# A nanobody against a Tenacibaculum DUF2958 protein

Target, a DUF2958 domain-containing protein from Tenacibaculum, possibly a single domain: MELLTDTLRKRFQEIGRQDNTSDPIVIAKFFNPSGAGTWFATEYYPEDQVFYCYVTGLFEDEWGYTSLIEMKAYKSQFGLGIERDICFQEQRFSKIKEIHGE

Starting nanobody: EVQLQASGGGFVQPGGSLRLSCAASGSTPSLTAVGWFRQAPGKEREFVSAINVFRDEKSYYADSVKGRFTISRDNSKNTVYLQMNSLRAEDTATYYCAPGLLWLLGGEEGYWGQGTQVTVSS

Co-folded model of the target and the binder:
């Protein structure tokens, strides 16, 4: 599936960096259908093809960078890749923390 | 594409130290992180540590190794190190390094190489 659509590219560009707030807008959600891992992306760096994400369901819930190239190339031991949650609507990170905490 | 080689394992007494190295071979495209995991025979893969190598240098540690292990990067040699101090018998495992955090979840076997053996024994 297409992880980064043209609409999302434009939206990431419109919002830009969000290092001036502790409650950034989460623009896209990616997940591993084969197991653990959810990526809540707030920024995208087009020249590097890298997202800045809050990552949950792995070792620690933490902010970090994730490569679009890596996400596209990843295949689990079941042969499935990373997917985008097409039903996800852009929202503030604070709302995401409420849902994740449950 | 990117192949990482882990090295520096060996035999050490409890309380001792070792330093592992993870070096890239071949092309190094948009690498954002390097991580270490370990696996003992008959046990599941266990996350050990990771370092962000894109923009901000940030380190992550499993609770079991916090305060004892330190991950670092040598920018001039494109190498990541895992300094392991105060080693314990339960640290005995094969240690692997992987490109990016996704490969720490598990994937096709060829992505992380053979690893390096660490044995902590009296």
């Amino acid at each position: 599936m297409e992880l980064l659509t043209d609409t999302l590219r434009k939206r990431f560009q419109e919002i830009g960096r969000q290092d001036n707030t502790s409650d950034p807008i989460v623009i896209a959600k990616f997940f591993n259908p084969s197991g653990a891992g959810t990526w809540f992306a707030t920024e995208y760096y087009p020249e590097d093809q890298v997202f800045y994400c809050y990552v949950t369901g792995l070792f620690e819930d933490e902010w970090g960078y994730t490569s679009l190239i890596e996400m596209k190339a990843y295949k689990s031991q079941f042969g499935l890749g990373i997917e985008r949650d097409i039903c996800f609507q852009e929202q503030r990170f604070s709302k995401i923390k409420e849902i994740h905490g449950e | 594409e990117v192949q990482l080689q882990a090295s520096g394992g060996g035999f050490v007494q409890p309380g001792g130290s070792l330093r592992l190295s993870c070096a890239a071979s071949g092309s190094t495209p948009s690498l954002t992180a390097v991580g270490w995991f370990r696996q003992a025979p008959g046990k599941e893969r266990e996350f050990v540590s990771a370092i962000n190598v894109f923009r901000d240098e940030k380190s992550y540690y499993a609770d079991s190794v916090k305060g004892r292990f330190t991950i670092s990067r040598d920018n001039s040699k494109n190498t990541v190190y895992l300094q392991m101090n105060s080693l314990r018998a339960e640290d005995t495992a094969t240690y692997y390094c992987a490109p990016g955090l996704l490969w720490l979840l598990g994937g096709e076997e060829g992505y992380w190489g053979q690893g390096t053996q660490v044995t902590v024994s009296s």

The target site spans strands (W39, Y45, V50, E62, Y65 to S67), a helix (I69 to M71) and loops (D48, L58, F59, Y74, K75). Everything said here about binding, structures and outcomes alike, comes from computation rather than measurement.

Numbering is sequential along each chain, not by an antibody scheme. Each variant is made from and compared with the incumbent, the best design so far. Replaced residues are the binder's, and their contact partners are the target's.

## Aromatic and aliphatic contacts

Problem: F54 in CDR2 rests against D48, V50 and Y65. Would ordering F54->S give me a better binder?

Solution: No, an equivalent one is predicted, so the incumbent stays. Serine only grazes W63, G64 and Y65, but binder R55 finds a salt bridge to target E43, which may compensate.

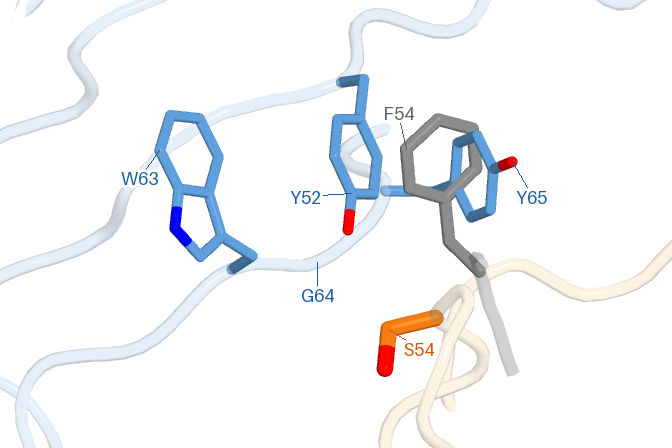
F54->S near target W63, G64 and Y65, with the old side chain gray, the new orange and the target blue. The close-ups each come from a single predicted structure, whose polar contacts are dashed; the text follows the consensus of the predictions, so the two can differ.

Problem: L104 in CDR3 contacts F59. Does L104->F strengthen, weaken or preserve binding?

Solution: Preserves it, by this estimate, and leucine stays. The ring settles against L58 instead, apparently trading one hydrophobic contact for another.

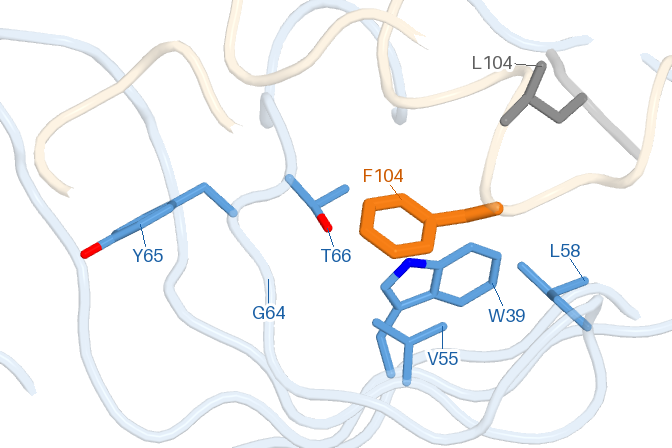
L104->F near target W39, L58 and Y65.

Problem: S30 in CDR1 brushes D48, while L102 in CDR3 sits among W39, E70, M71 and I82. Do S30->H and L102->M leave binding better or worse?

Solution: Neither; predicted binding is about equal, and neither is kept. The pose shifts and methionine has no steady contact. Histidine meets I69 and bonds to S67 through its backbone, while binder L101 engages E70 and Y74, possibly offsetting the loss.

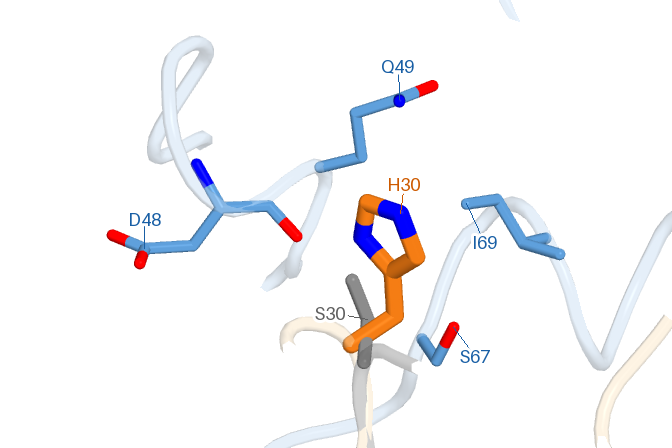
S30->H near target D48, S67 and I69.

Problem: F54 contacts D48, V50 and Y65, and K58, also in CDR2, forms a salt bridge with E62. Do F54->V and K58->R enhance affinity?

Solution: No, predicted affinity is diminished, and both are dropped. The complex cannot be modelled reliably, so neither replacement can be singled out.

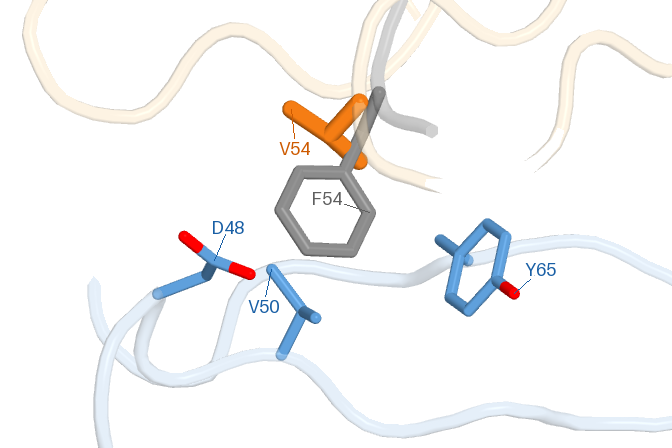
F54->V with target D48, V50 and Y65.

Problem: L105 in CDR3 lies against W39 and L58. Suppose L105->Y were introduced. What would happen to binding?

Solution: Little change is predicted, and leucine stays. Tyrosine only skims A36 and L58, suggesting some tolerance here.

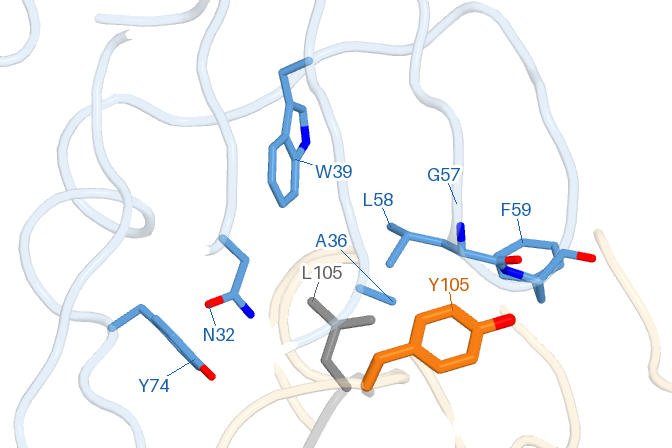
L105->Y near target A36, W39 and L58.

## CDR3 and its neighbouring loops

Problem: G100 in CDR3 lightly touches E70. Would ordering G100->E give me a better binder?

Solution: No, a predicted equivalent, so glycine stays. Glutamate brushes Y65 and E70 in a shifted pose. New bonds from the binder's backbone to S67 and E70 may balance losses that include binder K58's salt bridge.

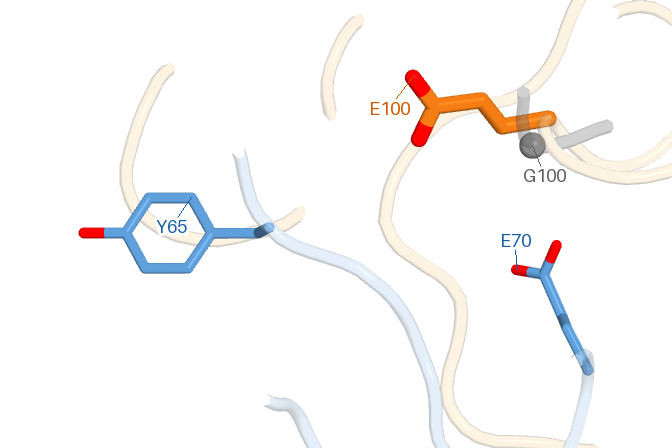
G100->E beside target Y65 and E70.

Problem: F54 contacts D48, V50 and Y65, and E108 in CDR3 grazes K75 and S76. What is the best estimate for F54->P with E108->R?

Solution: Predicted binding weakens, and both are dropped. No dependable binding mode emerges. Proline might distort CDR2, or arginine might repel target K75, but the pair cannot be separated.

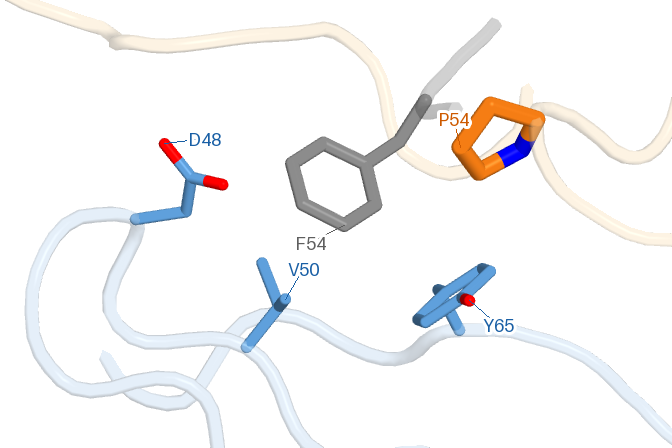
F54->P with target D48, V50 and Y65.

Problem: From those same contacts, do F54->Y and E108->D leave binding better or worse?

Solution: Far better, as predicted, and this becomes the incumbent. Tyrosine keeps the ring contacts, adds Y45 and hydrogen-bonds to D48. D108 forms a backbone-to-backbone bond with K75. Binder S30 and Y60 also gain hydrogen bonds, to S67 and E62. These additions plausibly explain the gain, though neither replacement is tested alone.

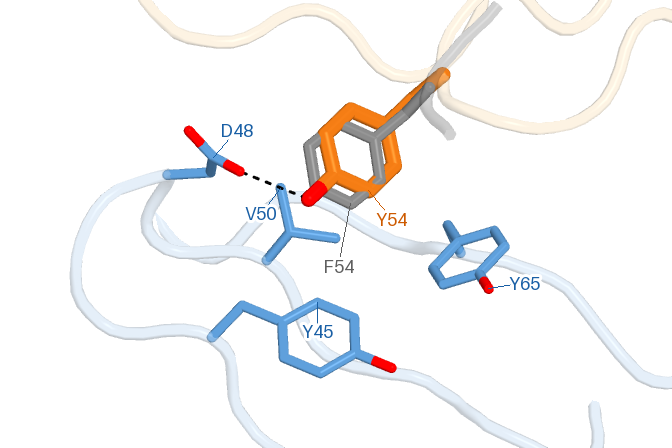
F54->Y among target Y45, D48, V50 and Y65.

Problem: L102 now contacts W39, E70, M71, Y74 and I82. Does the L102->T variant show enhanced affinity?

Solution: No, computed affinity is diminished, so leucine stays. Threonine makes no lasting contact, and binder L101 moves onto W39, E70 and M71. A small polar residue probably suits this greasy patch poorly, and the compensation seems insufficient this time.

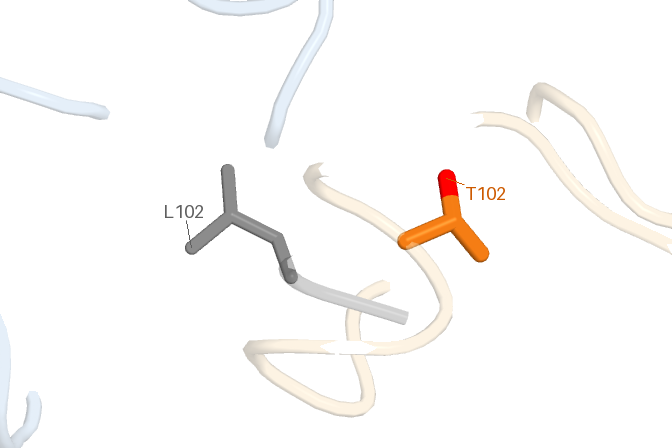
L102->T, with no target residue close enough to draw.

Problem: T32 in CDR1 nestles against V50, Y65, T66 and S67, and G100 brushes E70. Suppose T32->Y and G100->H were introduced. What would happen?

Solution: Binding is expected to weaken greatly, and both are dropped. The model finds no trustworthy placement. Both add bulk, so crowding is plausible, but either could be responsible.

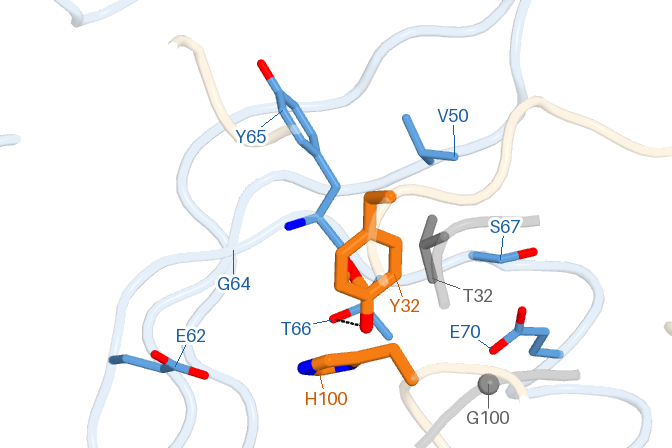
T32->Y and G100->H with target V50, Y65, S67 and E70.

## CDR1 and the middle of CDR3

Problem: P29 in CDR1 leans on I69. Would ordering P29->S give me a better binder?

Solution: Yes, a better one is predicted, and it becomes the incumbent. Serine merely brushes D48, while binder Y60 gains contact with E62 and binder S30 loses a bond to D48. The contacts explain little; a freer backbone may help.

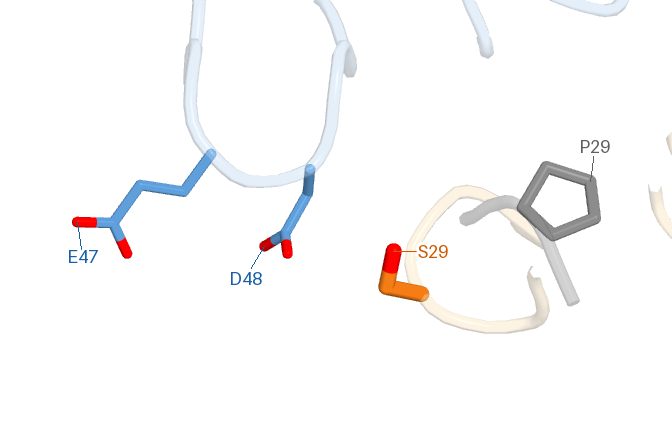
P29->S near target E47 and D48.

Problem: In CDR3, L101 contacts F59 and G106's backbone hydrogen-bonds to Y74. Do L101->V and G106->K strengthen, weaken or preserve binding?

Solution: They weaken it, by this estimate, and are dropped. Valine turns to W39 and T66, lysine holds no steady contact, and binder L105 leaves N32 and A36. Either replacement could have unsettled the loop.

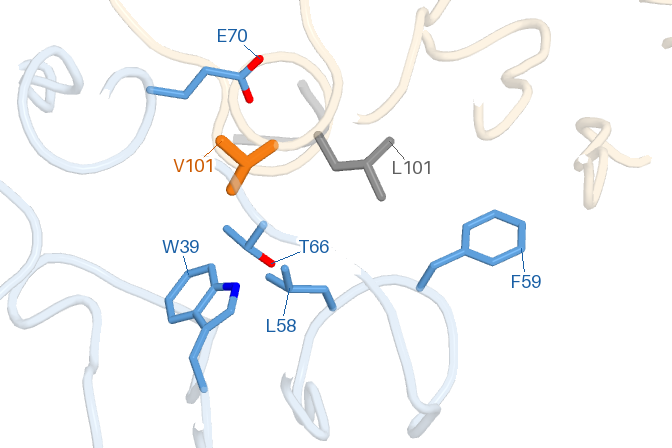
L101->V near target W39, F59 and T66.

Problem: L31 in CDR1 only grazes E70. Does L31->P leave binding better or worse?

Solution: Far worse, in the prediction, so leucine stays. Proline still grazes E70, but binder S30 and G100 lose backbone bonds to S67 and E70, and binder L104 leaves F59. Proline's constrained backbone likely misplaces CDR1, with effects spreading to CDR3.

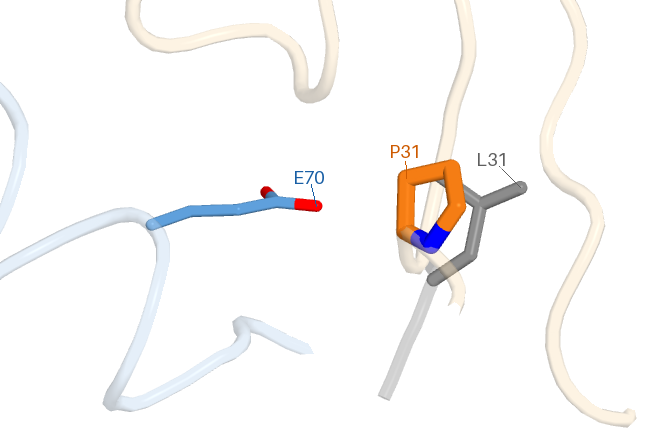
L31->P beside target E70.

Problem: L104 rests on F59. Does the L104->E variant show enhanced affinity?

Solution: No, modelled affinity is diminished, and leucine stays. Glutamate lies against L58 and F59, while the binder's backbone bonds to E70 and K75 disappear. Since phenylalanine was tolerated, placing a charge on a hydrophobic surface is the likely cost.

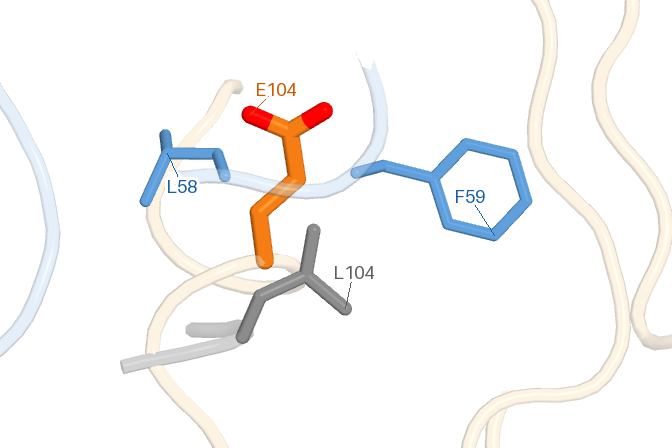
L104->E against target L58 and F59.

## The CDR2 flank and CDR3

Problem: K58 forms a salt bridge with E62. Suppose K58->L were introduced. What would happen?

Solution: Predicted binding weakens greatly, so lysine stays. Leucine just reaches W63, the salt bridge is gone, and binder Y60 loses its hydrogen bond to E62. This acidic patch seems to reward a positive partner.

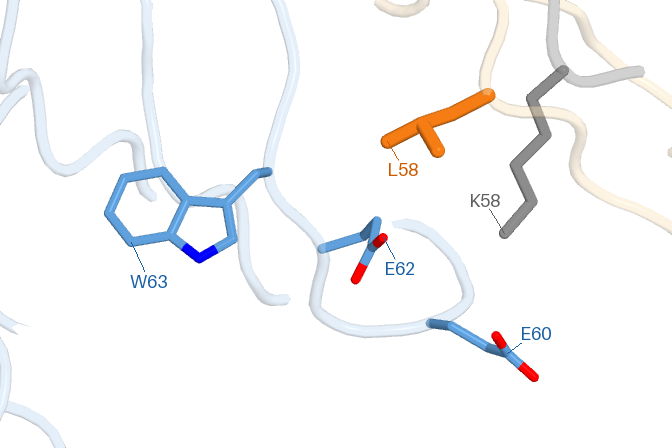
K58->L near target E60, E62 and W63.

Problem: E109 in CDR3 has no stable target contact. Would ordering E109->G give me a better binder?

Solution: Yes, a better one by prediction, and it becomes the incumbent. Glycine makes no steady contact either, but binder L105 gains W39, while binder R55 loses a bond to Y45. The effect looks indirect, perhaps through loop flexibility or less negative charge facing an acidic target.

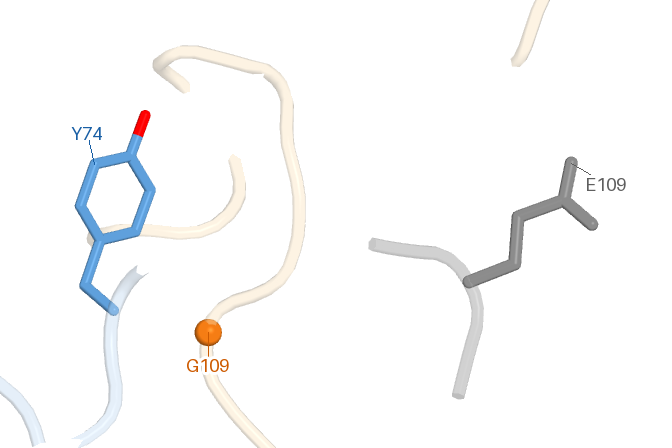
E109->G with target Y74.

Problem: L102 contacts W39, E70, M71 and Y74, and its backbone bonds to E70. Does L102->I strengthen, weaken or preserve binding?

Solution: Preserves it, by this estimate, and leucine stays. Isoleucine contacts W39, M71, Y74 and I82, so a similarly sized hydrophobe appears to serve equally well.

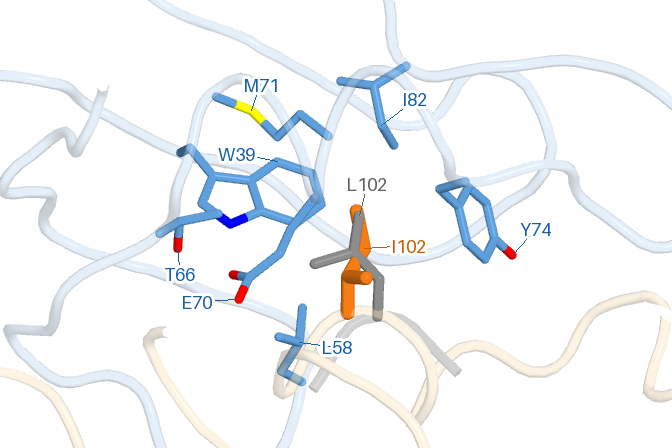
L102->I among target W39, M71, Y74 and I82.

## The whole interface

The overall best carries P29->S, F54->Y, E108->D and E109->G. It is predicted to bind far better than the start, with a confidently modelled interface.

Final sequence: EVQLQASGGGFVQPGGSLRLSCAASGSTSSLTAVGWFRQAPGKEREFVSAINVYRDEKSYYADSVKGRFTISRDNSKNTVYLQMNSLRAEDTATYYCAPGLLWLLGGDGGYWGQGTQVTVSS

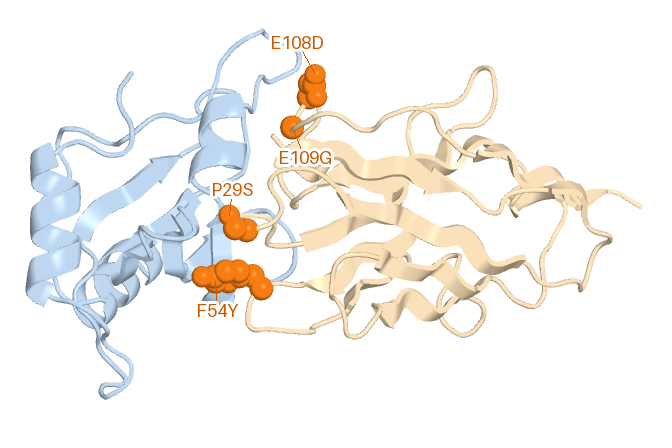
The final complex, with the target pale blue, the binder pale orange and changed side chains as orange spheres.

The predictions favor hydrophobic CDR3 residues: leucine or isoleucine at 102 against target W39, M71 and Y74, and leucines at 101, 104 and 105 around target L58 and F59. Aromatics at 104 or 105 bring no predicted gain. They favor lysine at binder 58 for target E60 and E62, supported by binder Y60, and tyrosine at 54 by target D48 and Y65, tested only together with aspartate at 108. Binder T32 sits against the Y65 strand, while backbone bonds to target S67, E70, Y74 and K75 hold the loops. Serine at 29 and glycine at 109 are preferred despite little direct contact.

The predictions argue against proline at 31, threonine at 102, a negative charge at 104, an uncharged leucine at 58, and enlarging 32 and 100 together.